The starting design is a 75-residue helical minibinder that lays its second helix across the target, a protein annotated as chloroplastic phosphoribulokinase from unclassified Caudoviricetes (possibly just one domain of it).

Target: MDKKKAIIISGFPGVGKSTTYTLLNKKLTILDLDCSSFDKADFPSNYIEYIKENMDKADIIFISSQQSVRNALVENKIHFTLYYPSKKRKKEFLKIYKDRGNSDKFIEFVNNNFERFINDINEETEYNKIILENENDFIMNDVNFETLLKLNFKIK

Starting design: MREFYRLLSLFDLGGDEQEFLFDVVEYDFRRLEKATDDPAIRLEIARKLVEAYSFYFDDRDEEAKEVLREIKSLI

Modelled complex:
Amino acid sequence: MDKKKAIIISGFPGVGKSTTYTLLNKKLTILDLDCSSFDKADFPSNYIEYIKENMDKADIIFISSQQSVRNALVENKIHFTLYYPSKKRKKEFLKIYKDRGNSDKFIEFVNNNFERFINDINEETEYNKIILENENDFIMNDVNFETLLKLNFKIK
Amino acid sequence: MREFYRLLSLFDLGGDEQEFLFDVVEYDFRRLEKATDDPAIRLEIARKLVEAYSFYFDDRDEEAKEVLREIKSLI
């Protein structure tokens, strides 16, 4: 059992995957798998296969949080951790999207669906979930993520 | 489902936008398809959903609404 496997982290948009990547990329091998670069006709199967092919080549793999990917990971018995916000952070997250340049149409679209996105995740029980309950909680300042890094890697 | 994801390929979106859009369009489709057992009508619902959201993101709200009314007439 000497082959290390990447830690797979799924992140709801806005939880800080990009910031975490930037902070750690010089110390760890991190893959950030953008679902939009995969052929939609074979998605999510092609995405899952790419994850499998890279598990022994990275320390951390960041993945999308969409339901079809979550379902496919569970079906393939691939362990992952999903970071997602509590519903009360809706206004904070809409502002994050606005500040990063998302269109008014995109923001309206998310505004209409935010609670359902979170409710669907809350009802799912077959993978690790870390809910970021409070304003300004993100992956990079989560105590569980810090513990994961300490247990698995030599981070100063 | 394969035909549904093929229709979704008409969107050229960034990762977060695709992530949310595919979730919502699939959610809407699963609700609407329950109104019929006819696979041809189900395919047409899927095509019109994609069309409606395409109009919506192009700021063509009235055209998006008209497509939604067309879906209602199928069911």

On the binder's helix 2, F20, L21 and V24 meet a hydrophobic patch that includes the target's F12, F106, F109 and F117. Binder E19 hydrogen bonds to the target's S65 and Q66, while D16 and D23 pair with the target's R100 and R116. Helix 1 sits by the target's K40 and D42, and helix 3 rests on its K105, E108 and F109.

All structures and binding outcomes here are computed, not measured. Each candidate is built on the template, the best design so far, and its mutations are kept only if it does better. Mutations always refer to the binder.

Problem: Would Q18L disrupt binding to the target?

Solution: No, predicted binding looks undisturbed. On helix 2, Q18 lies against the target's C35 and S36 and hydrogen bonds to its K40. Leucine keeps only the S36 contact, so that hydrogen bond appears dispensable.

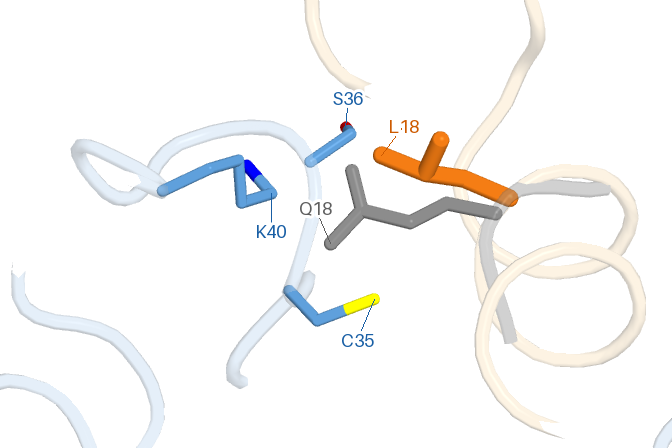
Q18L beside the target's C35, S36 and K40, with the old side chain in gray, the new one in orange and target residues in blue. Only one of the repeated predictions is pictured each time, with dashes for its possible hydrogen bonds; the discussion ignores those that don't recur across predictions.

Problem: How does D59G alter the way the binder recognises the target?

Solution: Recognition is essentially unchanged in the prediction. D59 sits in a loop and only grazes the target's K105, as does glycine. There seems to be little to lose here.

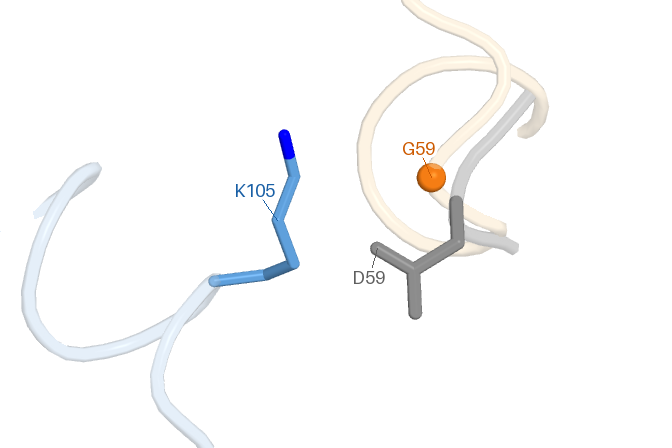
D59G near the target's K105.

Problem: Is binding to the target enhanced by Q18E+E19D+V24I?

Solution: No, predicted binding is greatly diminished, and no reliable complex emerges. All three positions are on helix 2. Aspartate may be too short for E19's hydrogen bonds to the target's S65 and Q66, and isoleucine may crowd the target's F109, N113 and F117. Neither effect can be separated from the charge added at 18.

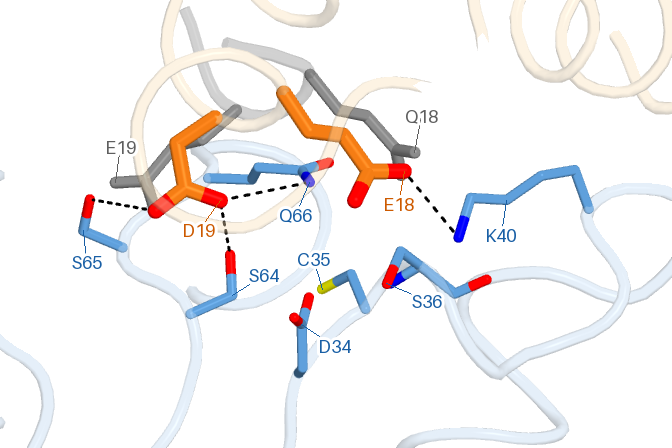
E19D and Q18E with the target's C35, S36, K40, S64, S65 and Q66.

Problem: Does Y56F favour or disfavour binding to the target?

Solution: It is predicted to do neither. Removing this helix 3 hydroxyl costs hydrogen bonds to the target's E108 and K105 backbone, but the ring still rests on K105, E108 and F109. Packing is probably the useful part.

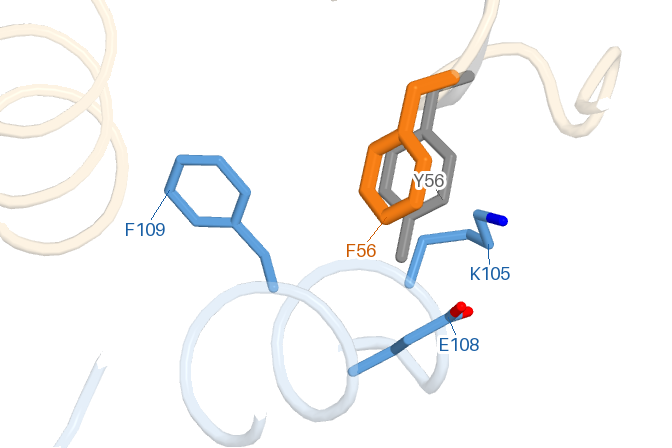
Y56F against the target's K105, E108 and F109.

Problem: Should E19W be considered a gain-of-binding variant?

Solution: No, it loses predicted binding. Tryptophan reaches the target's F12 and F117 and still hydrogen bonds to S65, but gives up the S64 contact and the bond to the Q66 backbone. Binder Q18 also leaves the target's C35 and S36. This polar loop seems to suit a slim carboxylate better than a broad ring.

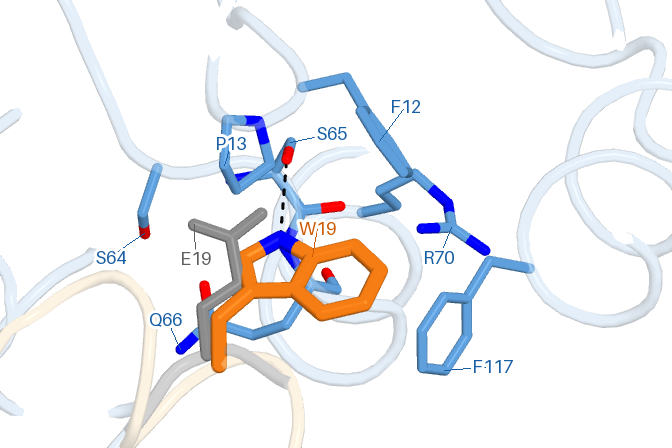
E19W among the target's F12, P13, S64, S65, Q66 and F117.

Problem: Does Y5F+E19K+D61K enhance binding to the target?

Solution: No, it sharply reduces predicted binding, leaving no trustworthy pose. Y5 on helix 1 has little contact to lose, so the charge reversals are likelier causes. Lysine at 19 cannot accept hydrogen bonds as glutamate does, and lysine at 61, on helix 4, replaces a salt bridge to the target's K105 with a like charge.

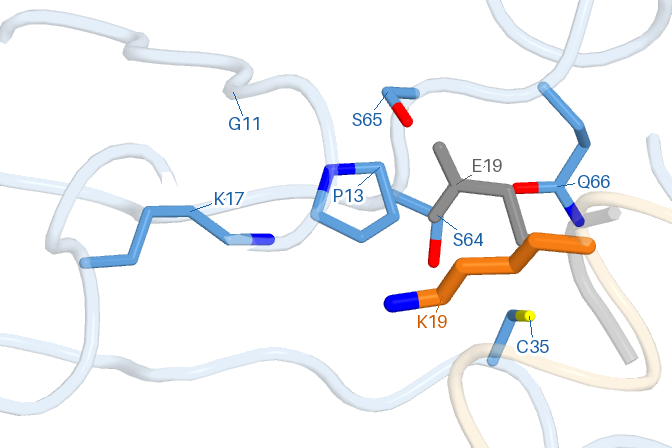
E19K with the target's P13, K17, S64, S65 and Q66.

Problem: Would E19L+L21F+D59E disrupt binding to the target?

Solution: Yes, predicted binding suffers. L19 still touches the target's P13, S65 and Q66 but makes no hydrogen bonds. F21 meets the target's F109 as leucine did, and E59 settles against its K105. Binder R2 also loses its salt bridge to the target's D42. Position 19 is a plausible cause, though it is not isolated.

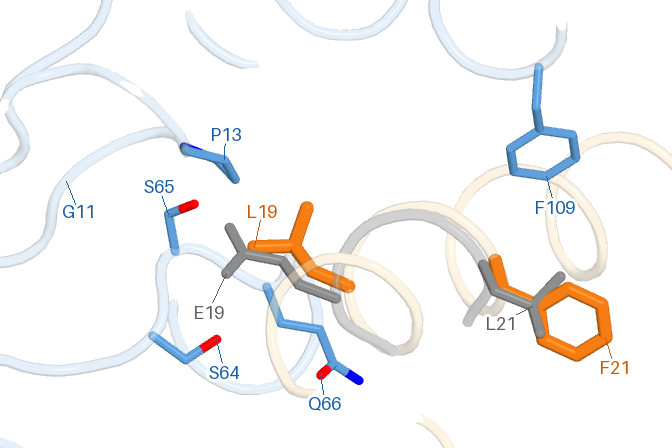
E19L and L21F with the target's P13, S64, S65, Q66 and F109.

Problem: How does R2N+D16W+Q18D alter recognition of the target?

Solution: Predicted recognition stays about the same. The salt bridges from R2 and D16 to the target's D42 and R100 disappear, D18 only brushes the target's S36, and binder E19 sheds some contacts. However, W16 spreads over the target's P13, Y97, R100, N102 and F106, which may offset those losses.

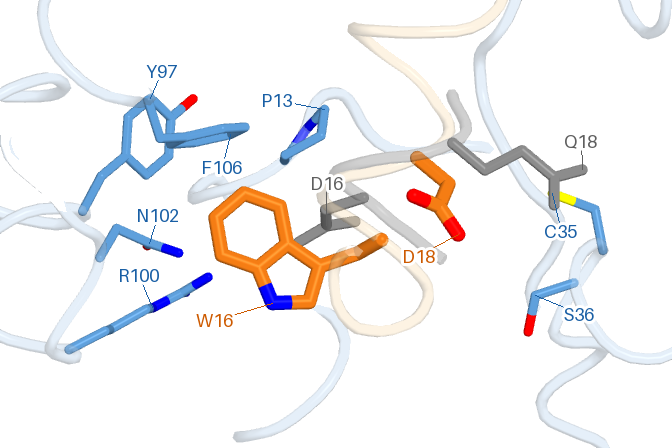
D16W and Q18D with the target's P13, S36, Y97, R100, N102 and F106.

Problem: Is binding to the target enhanced by Y5R+D23W+Y27Q?

Solution: Yes, predicted binding is enhanced, and this candidate becomes the template. On helix 2, D23 paired with the target's R116 but also sat near the like-charged D120. W23 instead hydrogen bonds to D120 and nestles among the target's F12, Q66, Q67, R70, F117 and I121. Q27 trades tyrosine's packing on the target's R116 for hydrogen bonds to Q67, R116 and D120.

Binder D28 now takes over the salt bridge to R116, and R5 reaches the target's A41 and bonds to its F43 backbone. Filling a pocket while removing a repulsion is an appealing explanation, but the three mutations share the credit.

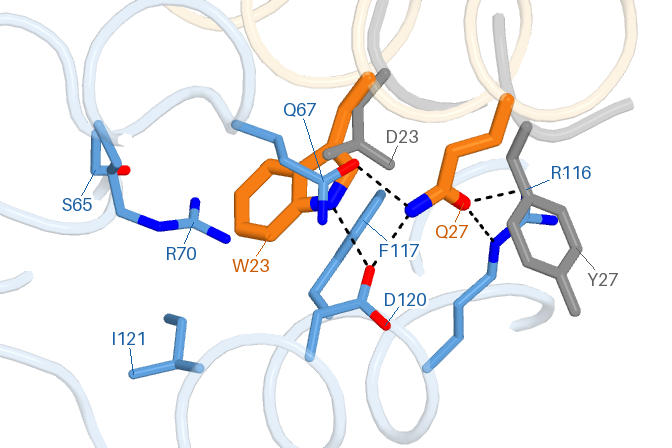
D23W and Y27Q with the target's Q67, R70, R116, F117, D120 and I121.

Problem: Does D28E favour or disfavour binding to the target?

Solution: Neither, according to the prediction. The longer acid on helix 2 loses the salt bridge to the target's R116, while binder Q18 regains a hydrogen bond to the target's K40. The bridge may be worth little, or the changes may cancel.

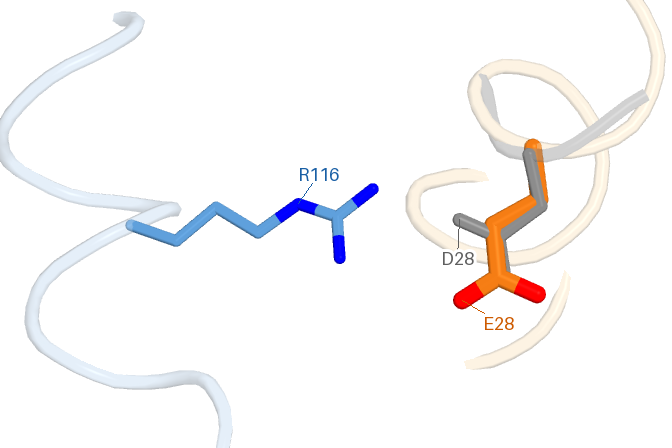
D28E near the target's R116.

Problem: Should E17D+E19L+F20Y be considered a gain-of-binding variant?

Solution: No, it loses heavily in the prediction, with no credible docked arrangement. D17 shortens a side chain lying on the target's F106, and L19 cannot hydrogen bond to the target's S64 to Q66 loop. Y20 brings a hydroxyl to the hydrophobic patch, where burying it could be costly. Any of these may contribute.

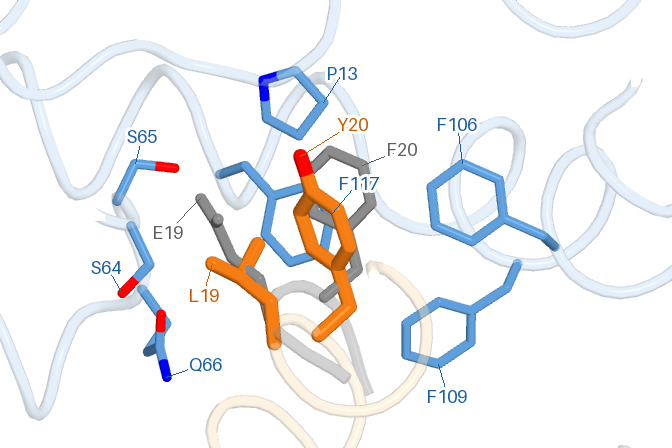
F20Y and E19L with the target's P13, S64, S65, Q66, F106, F109 and F117.

Problem: Does F22Q enhance binding to the target?

Solution: No, predicted binding drops steeply. F22 on helix 2 lies against the target's K40, whereas glutamine leaves it and hydrogen bonds to the target's Q66. Binder R5 and Q18 lose contacts too. So small an exchange hardly explains so large a drop, and the ring may also help hold the binder's helices together.

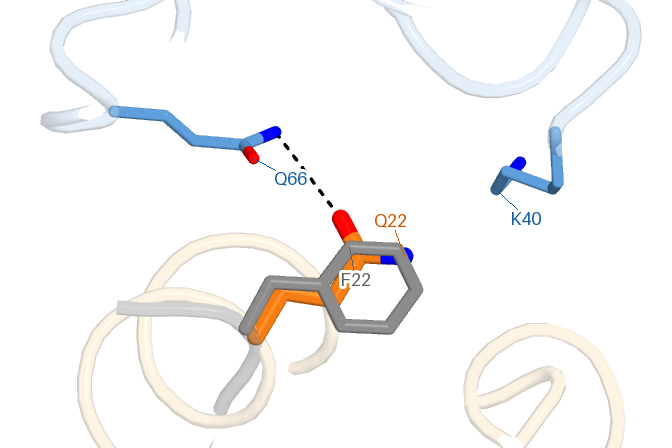
F22Q with the target's K40 and Q66.

Problem: Would V24W disrupt binding to the target?

Solution: Yes, severely: the prediction no longer settles on a convincing complex. V24 fits among the target's F109, N113, R116 and F117. Tryptophan is probably too large for that space and keeps helix 2 from seating.

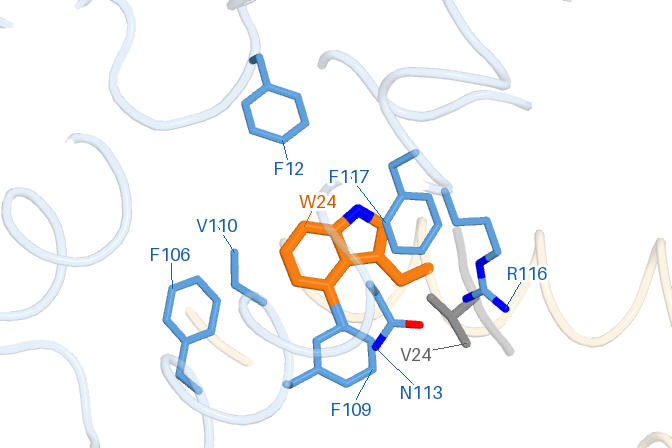
V24W among the target's F109, N113, R116 and F117.

Problem: How does S9W alter recognition of the target?

Solution: Predicted recognition worsens. S9 on helix 1 touches the target's K40. Tryptophan keeps that contact and adds the target's D39, while binder R5 slips off the target's A41. A bulky ring may fit this charged edge poorly, though the contacts give no clear cause.

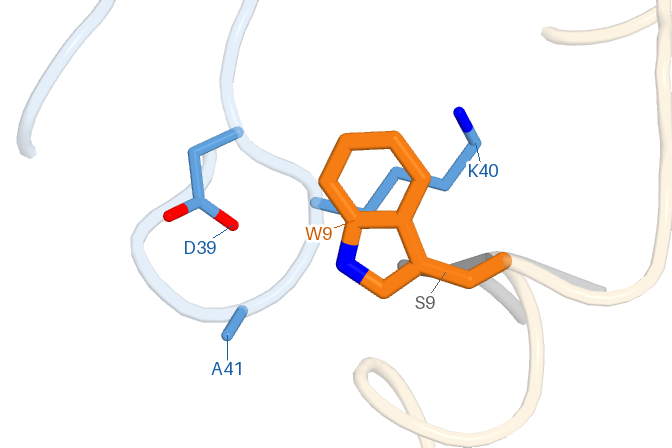
S9W beside the target's D39, K40 and A41.

Problem: Is binding to the target enhanced by D16G?

Solution: No, predicted binding is diminished. Glycine loses the salt bridge to the target's R100 and most of the contact with P13, and binder F20 parts from the target's F109. The earlier W16 candidate held level without that bridge, so missing side-chain contact, or glycine loosening helix 2, may matter more than charge.

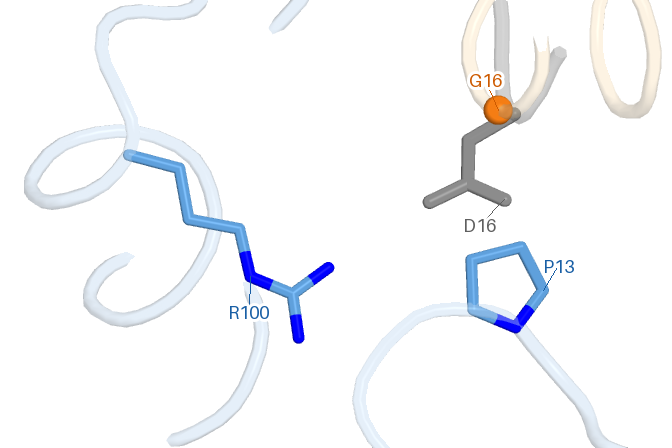
D16G near the target's P13 and R100.

Problem: Does F20L favour or disfavour binding to the target?

Solution: It favours predicted binding and joins the template. Leucine keeps the target's F12, P13, F106 and F117 but no longer reaches Y97, F109 or V110. Binder E19 also loses its hydrogen bonds to the target's S64 and Q66. These losses do not explain the gain, but a smaller hydrophobic side chain may sit in the patch with less strain.

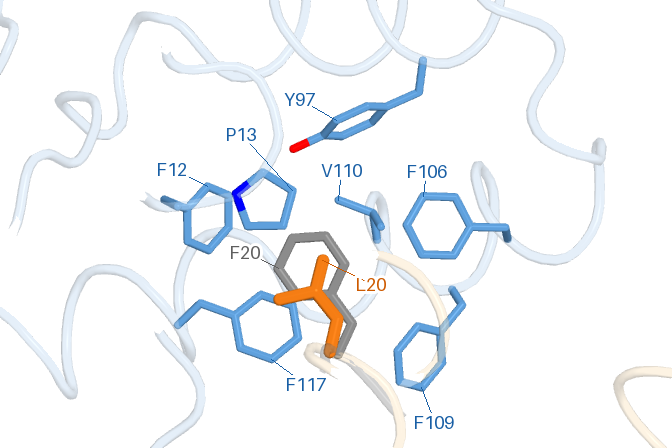
F20L among the target's F12, P13, Y97, F106, F109, V110 and F117.

Problem: Should E17D+Q18N+Q27M be considered a gain-of-binding variant?

Solution: No, it loses predicted binding. D17 stays on the target's F106, and N18 just skims its S36 and K40. M27 lies on the target's R116, F117 and D120 but lacks glutamine's hydrogen bonds. Those bonds are a reasonable suspect, although binder R2, R5 and W23 lose contacts as well.

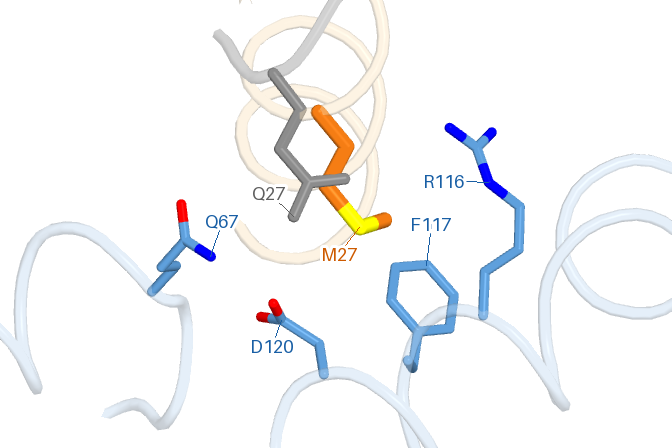
Q27M with the target's Q67, R116, F117 and D120.

Problem: Does E19W enhance binding on the current template?

Solution: No, it greatly reduces predicted binding, more than it did on the starting design. Glutamate touches the target's P13, S64, S65 and Q66 and hydrogen bonds to S65. Tryptophan retains only the Q66 contact, which binder W23 loses. W23 now covers the target's F12 and F117, where W19 rested before, so the two rings may compete for room.

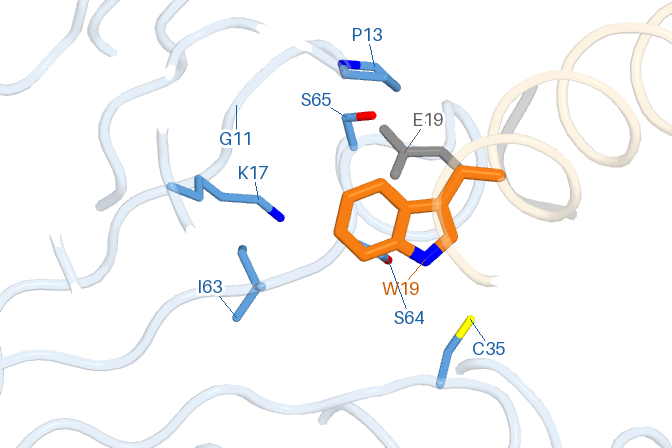
E19W with the target's G11, P13, K17, S64 and S65.

The best design overall carries Y5R+F20L+D23W+Y27Q. It has a confidently modelled interface and is predicted to bind far better than the starting design.

Final design: MREFRRLLSLFDLGGDEQELLFWVVEQDFRRLEKATDDPAIRLEIARKLVEAYSFYFDDRDEEAKEVLREIKSLI

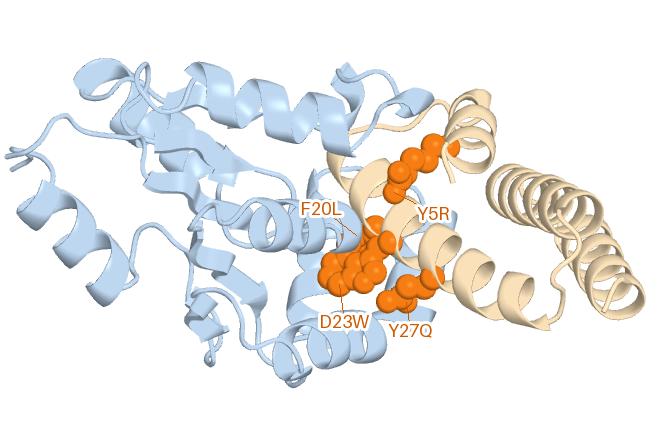
The whole final complex, with the target in pale blue, the binder in pale orange and the side chains that differ from the start as orange spheres.

For this target, the predictions favour an interface carried by helix 2, with hydrophobic side chains sized to their spaces. Leucine is preferred to phenylalanine at binder position 20, valine fits at 24, and phenylalanine is worth keeping at 22. Glutamate is favoured at 19, bonding to the target's S65: every candidate that replaces it does worse, although only tryptophan is tested alone.

As a set, the predictions also favour tryptophan at 23 in the pocket by the target's F117 and I121, glutamine at 27 bonding to the target's Q67, R116 and D120, and arginine at 5 reaching its F43 backbone. Binder positions 18, 28, 56 and 59 tolerate the single changes tried, and position 16 seems to need a side chain that covers the target's P13.

The changes to avoid, on these predictions, are tryptophan at 9, 19 or 24, glycine at 16 and glutamine at 22. Throughout, fit appears to matter more than sheer contact area.